The target was a DUF4174 domain-containing protein from Ferruginibacter sp.

Target sequence: MNQMIFFSTMIVCLSGIVSSDTDKRQLLLFTQNKDTGLAEKQLAIWTEAQAEMQERDLTITVIAGNELLYKKYKVDSQTDFTVILLGKDGIEKLRTQNLLTANKLFALIDAMPMRRQEMRKKEKNQ

Starting nanobody, numbered sequentially along the chain: QVQLVESGGGLVQAGGSLRLSCAASGSLFGVRMMGWYRQAPGKQRELVAAIFSSGNIKYADSVKGRFTLSRDNAKNTVYLQMNSLKPEDTAVYYCNVIIPKTYWGQGTQVTVSS

Backbone model:
Amino acid sequence: MNQMIFFSTMIVCLSGIVSSDTDKRQLLLFTQNKDTGLAEKQLAIWTEAQAEMQERDLTITVIAGNELLYKKYKVDSQTDFTVILLGKDGIEKLRTQNLLTANKLFALIDAMPMRRQEMRKKEKNQ
Amino acid sequence: QVQLVESGGGLVQAGGSLRLSCAASGSLFGVRMMGWYRQAPGKQRELVAAIFSSGNIKYADSVKGRFTLSRDNAKNTVYLQMNSLKPEDTAVYYCNVIIPKTYWGQGTQVTVSS
């Protein structure tokens, strides 16, 4: 909090406001083209928790058979199942080859400083 | 890229039936899930029914036994047959698909009068 304005109070910080696009937290689900069952189980978990996912600005992308994305995110093409969470800044926050339960996902996100600030803003606007 | 066309909403009396359809078109390679959510005024959007690539279907508890989700793979269309409708089913119903990204329809209004 105290960054950052070690200098004159006349400086206006525009960093968080410059981003005008709707940044979302992204869940990247890497799976084989052939259904292994884990991808579907993962989608079912998230589908049941859609309201909580939407409240945390989460979106889902399923990636299968895309060598460029496997290389970009350094996902082993021999692995049947990988989930990656990207923050709103596009930085990887979690990677797992196991099912990611809704509880674990939300606990991780709710502990993030940006998420805590978002929740405080929502409380004030009520 | 992917376009969703929802139809079948409207006004119906309690106890009546409606059939919603959602036709997906465009780049439809690798459909993973198709289904319906609904949002009533002042409430959060909630799952109604979803069908996965395996053919497995999940329903919300509040609609089990009354609603039936089905899919026509040749047309990439899902249908939601809604029977024994109640005023509590009044909402905007949204089609949702994952291909590979998530897409949402614009919504269709279902109003159930008592």
């Amino acid at each position: 909090m105290n960054q950052m304005i070690f200098f004159s109070t006349m400086i206006v910080c525009l960093s968080g406001i410059v981003s005008s696009d709707t940044d979302k937290r992204q869940l990247l689900l890497f799976t084989q083209n052939k259904d292994t069952g884990l991808a579907e189980k993962q989608l079912a978990i998230w589908t049941e928790a859609q309201a909580e996912m939407q409240e945390r600005d989460l979106t889902i992308t399923v990636i299968a058979g895309n060598e460029l994305l496997y290389k970009k995110y350094k996902v082993d093409s021999q692995t049947d199942f990988t989930v990656i969470l990207l923050g709103k800044d596009g930085i990887e926050k979690l990677r797992t080859q196991n099912l990611l339960t809704a509880n674990k996902l939300f606990a991780l996100i709710d502990a993030m400083p940006m998420r805590r600030q978002e929740m405080r803003k929502k409380e004030k606007n009520q | 890229q992917v376009q969703l066309v929802e139809s079948g909403g409207g006004l119906v009396q309690a106890g009546g039936s409606l059939r919603l359809s959602c036709a997906a078109s465009g780049s439809l390679f690798g459909v993973r899930m198709m289904g319906w959510y609904r949002q009533a005024p002042g409430k959060q959007r909630e799952l109604v029914a979803a069908i996965f690539s395996s053919g497995n279907i999940k329903y919300a508890d509040s609609v089990k036994g009354r609603f039936t989700l089905s899919r026509d793979n040749a047309k990439n269309t899902v249908y939601l047959q809604m029977n024994s409708l109640k005023p509590e089913d009044t909402a905007v119903y949204y089609c949702n698909v994952i291909i590979p990204k998530t897409y949402w329809g614009q919504g269709t209004q279902v109003t159930v009068s008592s």

All structures and binding effects below are model predictions, so experiments might tell a different story.

The first step paired K58R in the nanobody's CDR2 with I98R in CDR3, and computed binding dropped sharply. K58 had formed a salt bridge with target E48, while I98 had grazed target L43 and V62. The variant could not be placed reliably. Arginine keeps the charge at 58, so a new charge beside hydrophobic residues at 98 seems the likelier problem, though neither replacement was tested alone.

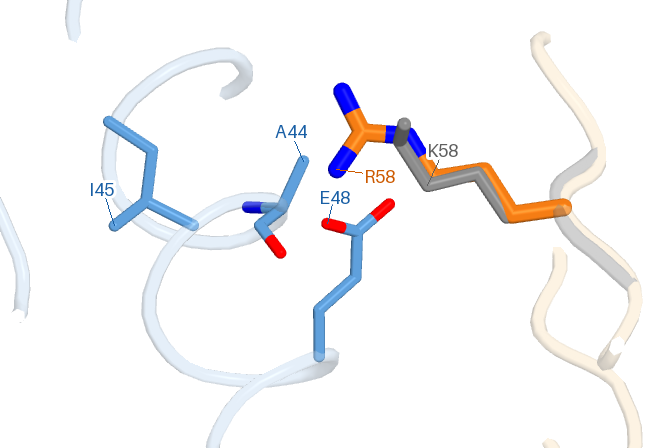
K58R beside target A44, I45 and E48, with the old side chain gray, the new one orange and target residues blue. In every panel, a dashed line is a polar contact in that particular model; the discussion ignores those that don't recur across predictions.

Combining N56Q in CDR2 with T102V in CDR3 made the nanobody far less likely to bind, by the model, and left its position uncertain. N56 had hydrogen-bonded to target E40, and T102 to the backbone of target I60. Glutamine is longer and valine lacks a hydroxyl, so either bond could have suffered.

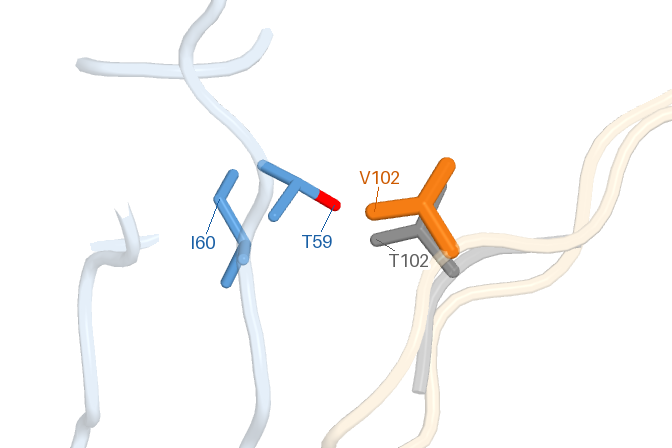
T102V next to target T59 and I60.

With R32K in CDR1 and S54A in CDR2, computed binding again fell steeply. R32 had rested against target V62, and S54 had bonded to target E40 through both backbone and side chain. No dependable complex emerged to show whether the shorter lysine or the missing hydroxyl mattered more.

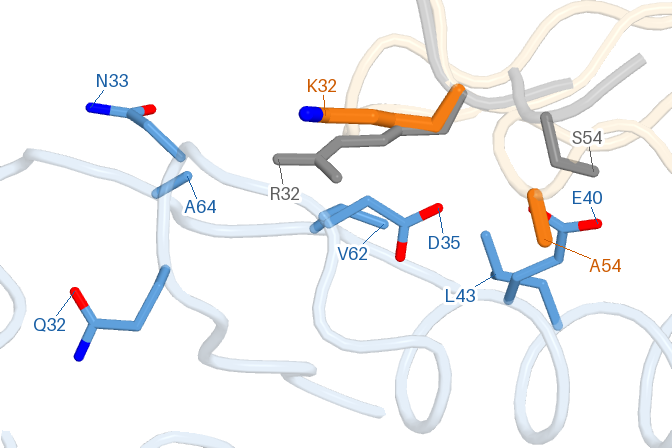
R32K and S54A, with target residues including Q32, N33, E40 and V62.

I98W alone left the design much less likely to bind, by the model. Isoleucine had only brushed target L43 and V62, yet the tryptophan variant found no convincing fit. Light contact may not have meant enough room for a large ring.

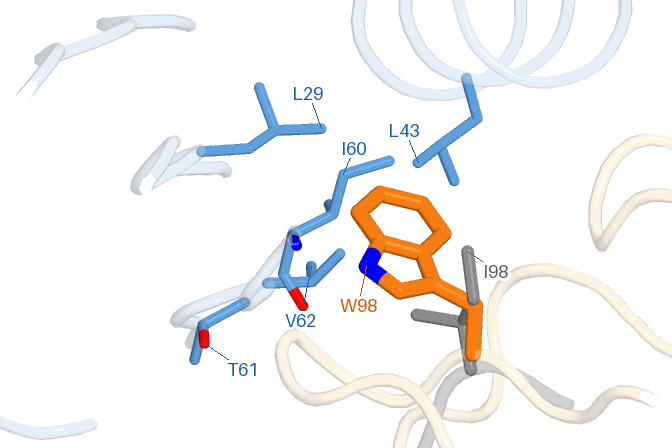
I98W among target L29, L43, I60, T61 and V62.

Next came F52W in CDR2, which sent computed binding far down. The phenylalanine had lain against E40, L43 and A44 on a target helix. The new complex was too uncertain to interpret, but the larger indole plausibly did not fit that surface.

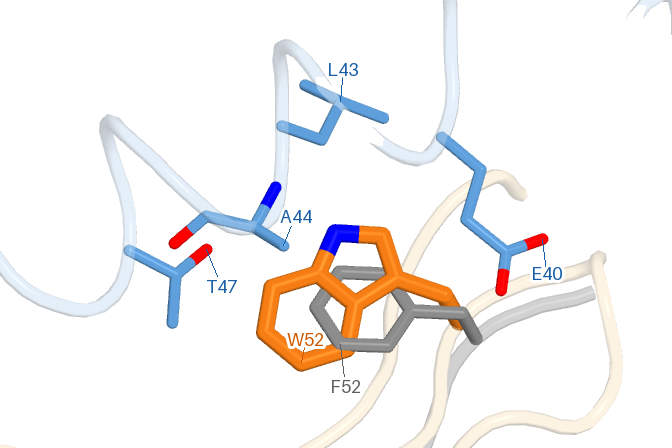
F52W facing target E40, L43, A44 and T47.

The neighbouring replacement S53N left computed binding about level. Serine had skimmed target D35 and E40, and asparagine skimmed only E40, as might be expected of a peripheral position. The starting design remained the incumbent.

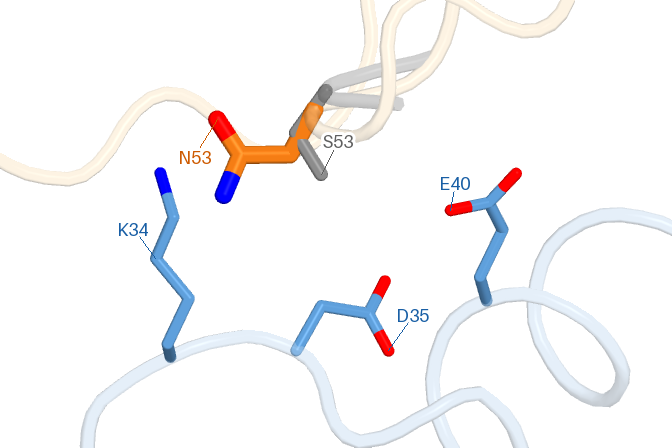
S53N near target K34, D35 and E40.

By the model, S54P was far less likely to bind, and it had no well-defined placement. Proline has neither a hydroxyl nor a backbone NH, so it probably could not reproduce serine's bonds to target E40. It may also have distorted CDR2.

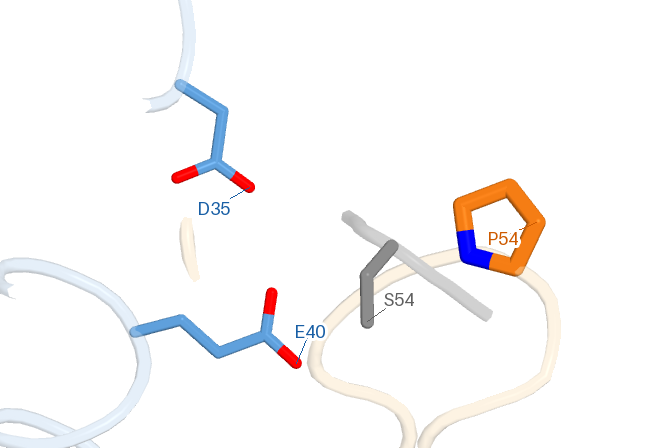
S54P alongside target D35 and E40.

Computed binding also went down heavily with M33E in CDR1. Methionine had made only glancing contact with target T47, and the variant gave no trustworthy complex, so the contacts explain little. Partly burying a charge is one possible cost.

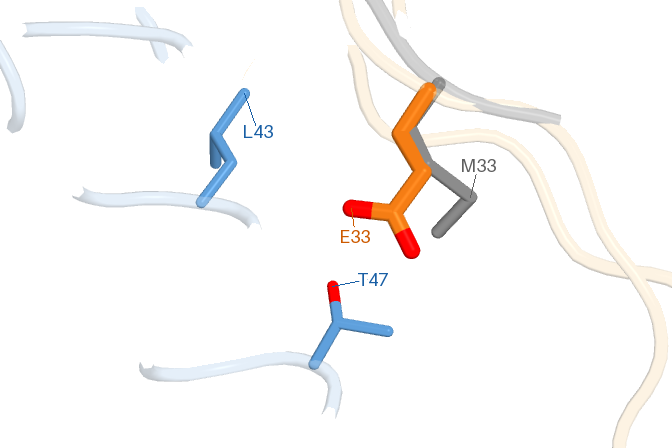
M33E with target L43 and T47.

A step joining K58F to P100W in CDR3 made binding much less likely, by the model. Phenylalanine could not keep the salt bridge to target E48, and tryptophan replaced a proline that had sat against target V62 and shared a backbone hydrogen bond with it. The variant could not be positioned reliably, and either change may have been responsible.

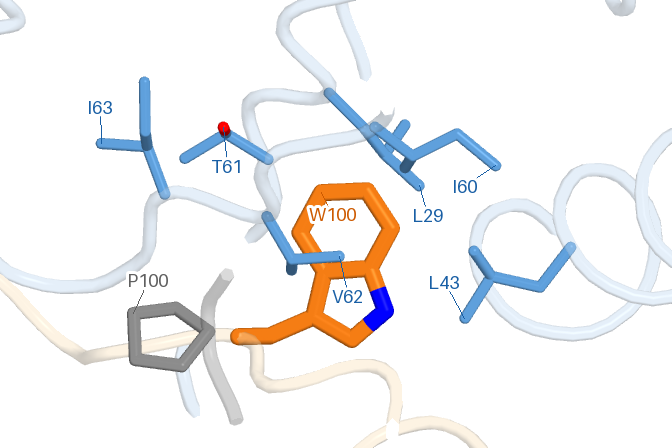
P100W near target L29, L43 and I60 through I63.

I99G and P100E, both in CDR3, together raised computed binding greatly, and this design became the incumbent. I99 had made no consistent target contact, but G99 took over the backbone-to-backbone hydrogen bond with target V62, while E100 only brushed target T61 and V62. Binder I98 now nestled against target I60, and framework L47 lost its contact with target T47. Removing a branched side chain and a rigid proline may have let the loop settle better along the target strand, although the gain belongs to the pair.

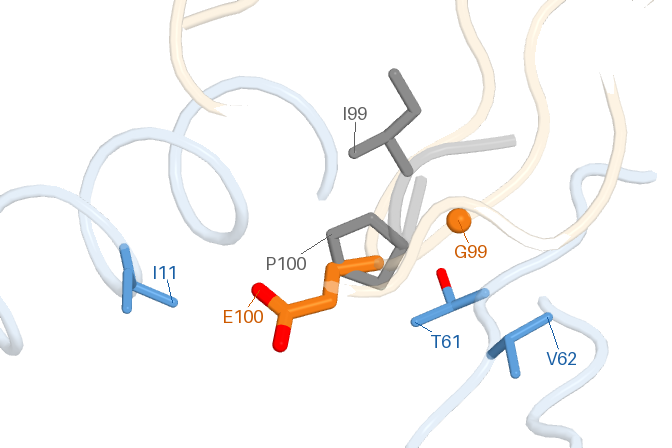
I99G and P100E with target I11, T61 and V62.

Adding K101P to that incumbent brought computed binding far down and left no credible arrangement of the two chains. This CDR3 lysine had scarcely touched target I60 and T61, so the cause was more plausibly proline constraining the backbone than any lost side-chain contact.

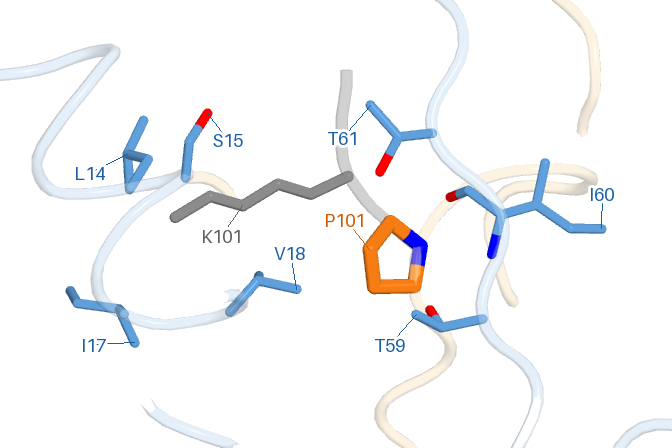
K101P with target residues including T59, I60 and T61.

F52Y made the nanobody much less likely to bind, by the model. Where phenylalanine had covered target E40, L43 and A44, tyrosine kept only L43, and the nanobody shifted on the target. Together with the tryptophan result, this suggests a snug site with little room even for an added hydroxyl.

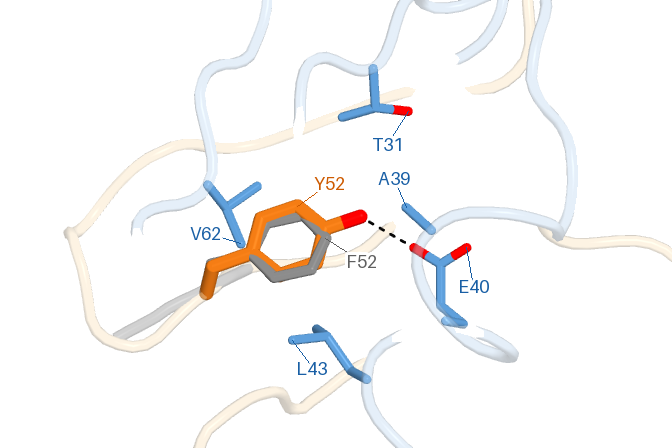
F52Y amid target T31, A39, E40, L43 and V62.

With F29S in CDR1, computed binding went up, and the replacement joined I99G and P100E in the incumbent. Neither residue made steady contact with the target, so the contacts do not explain the gain. An indirect effect on the shape of CDR1 is possible.

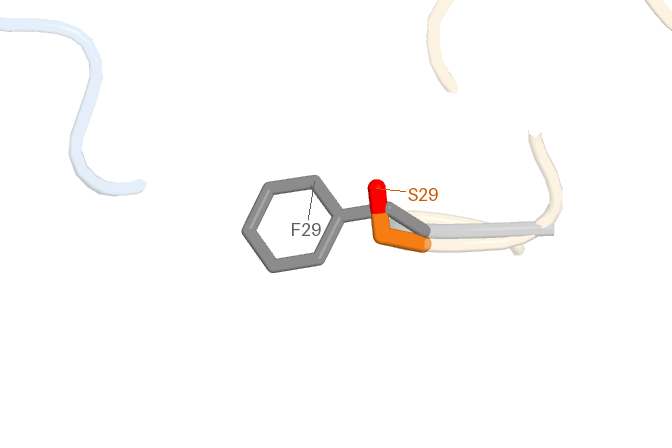
F29S, with no target residue close enough to be drawn.

Pairing F52V with G99N caused a large fall in computed binding, with no reliable complex. Valine probably could not span target E40, L43 and A44 as the ring had, and asparagine may have disturbed the backbone bond between G99 and target V62. The two effects could not be separated.

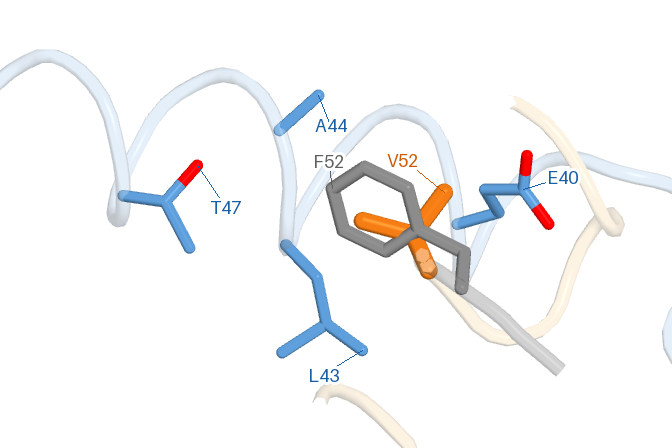
F52V opposite target E40, L43, A44 and T47.

K101R was about as likely to bind as the incumbent, by the model, and was not kept. Lysine had lightly touched target I60 and T61, whereas arginine formed a salt bridge with target D21. Such a pair can add little when its attraction is offset by the cost of shedding water.

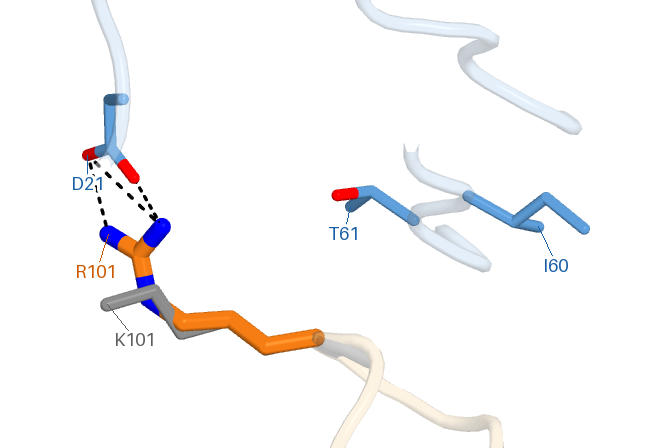
K101R with target D21, I60 and T61.

When E100Y and K101W were made together, computed binding went down a long way. In the incumbent, E100 by then had a backbone hydrogen bond to target T61. Tyrosine kept it and added packing against target T61 and L69, while W101, like lysine, only grazed target I60 and T61. These contacts do not account for the loss, though two adjacent bulky rings may have strained the loop.

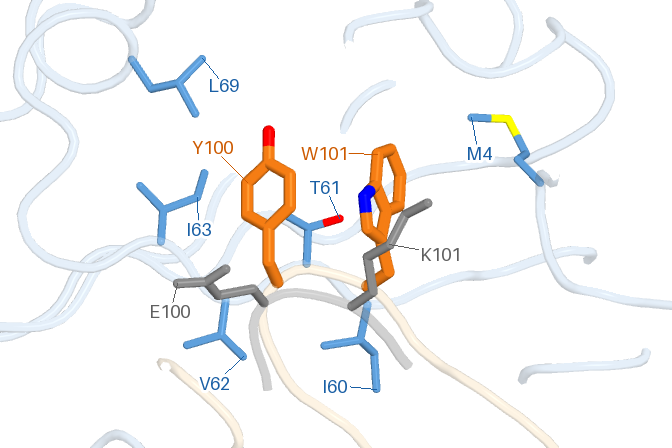
E100Y and K101W, with target residues including I60, T61, V62 and L69.

G99S with T102G left computed binding essentially unchanged, so the incumbent stayed. S99 lost the backbone bond to target V62, and G102 lost both of threonine's hydrogen bonds to the backbone of target I60. Binder R32 also gave up a bond to target Q32, and binder I98 its packing on I60. In exchange, the backbone of binder E100 paired with V62, and that of binder S54 bonded to target E40, which may have offset the losses.

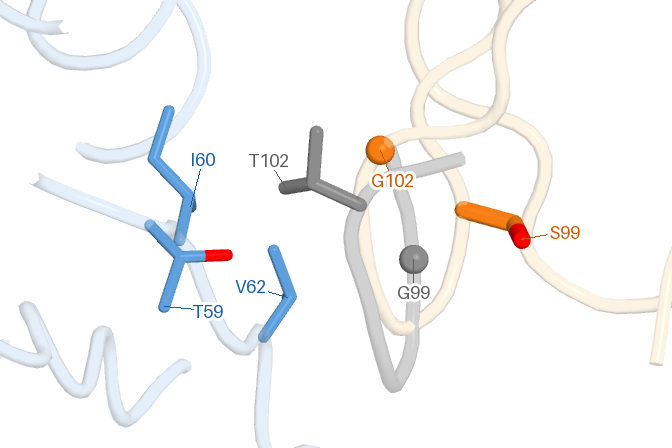
G99S and T102G along target T59, I60 and V62.

The best design overall carried F29S, I99G and P100E. By the model, it was far more likely to bind than the starting nanobody, and its interface was predicted with confidence.

Final sequence: QVQLVESGGGLVQAGGSLRLSCAASGSLSGVRMMGWYRQAPGKQRELVAAIFSSGNIKYADSVKGRFTLSRDNAKNTVYLQMNSLKPEDTAVYYCNVIGEKTYWGQGTQVTVSS

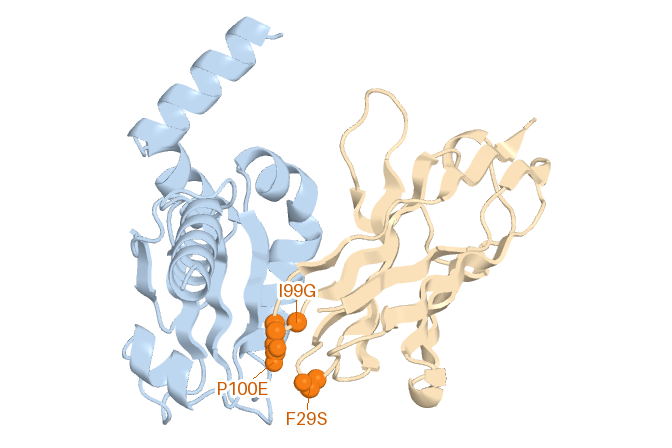
The final complex, with the target pale blue, the binder pale orange and the side chains of F29S, I99G and P100E as orange spheres.

For this target, the predictions favored a CDR3 that pairs its backbone with the strand from target I60 to V62. In the final design, binder G99 bonded to V62, E100 to T61 and T102 to I60, while the moderately sized, hydrophobic I98 lay against target L43 and I60. The bond to V62 could come from binder position 99 or 100, which suggests that loop geometry mattered more than any one side chain there. In CDR1, R32 rested on V62 and bonded to the backbones of target Q32 and N33, and serine was preferred to phenylalanine at 29 despite making no steady contact.

On the target's helical surface, the predictions favored phenylalanine at binder position 52, the small polar S54 and N56 as partners for target E40, and the positive K58 opposite target E48. Framework residues Y37, Q44 and W104 covered target T47, Q50 and A51 between them, but were never varied.

The replacements to avoid, by the model, were a larger ring at binder position 52, tryptophan at 98, proline at 54 or 101, glutamate at 33, and aromatics at 100 and 101 together. Extra contacts alone did not guarantee better computed binding. The predictions favored keeping the CDR2 side chains that met the helix while letting CDR3 lie closely along the strand.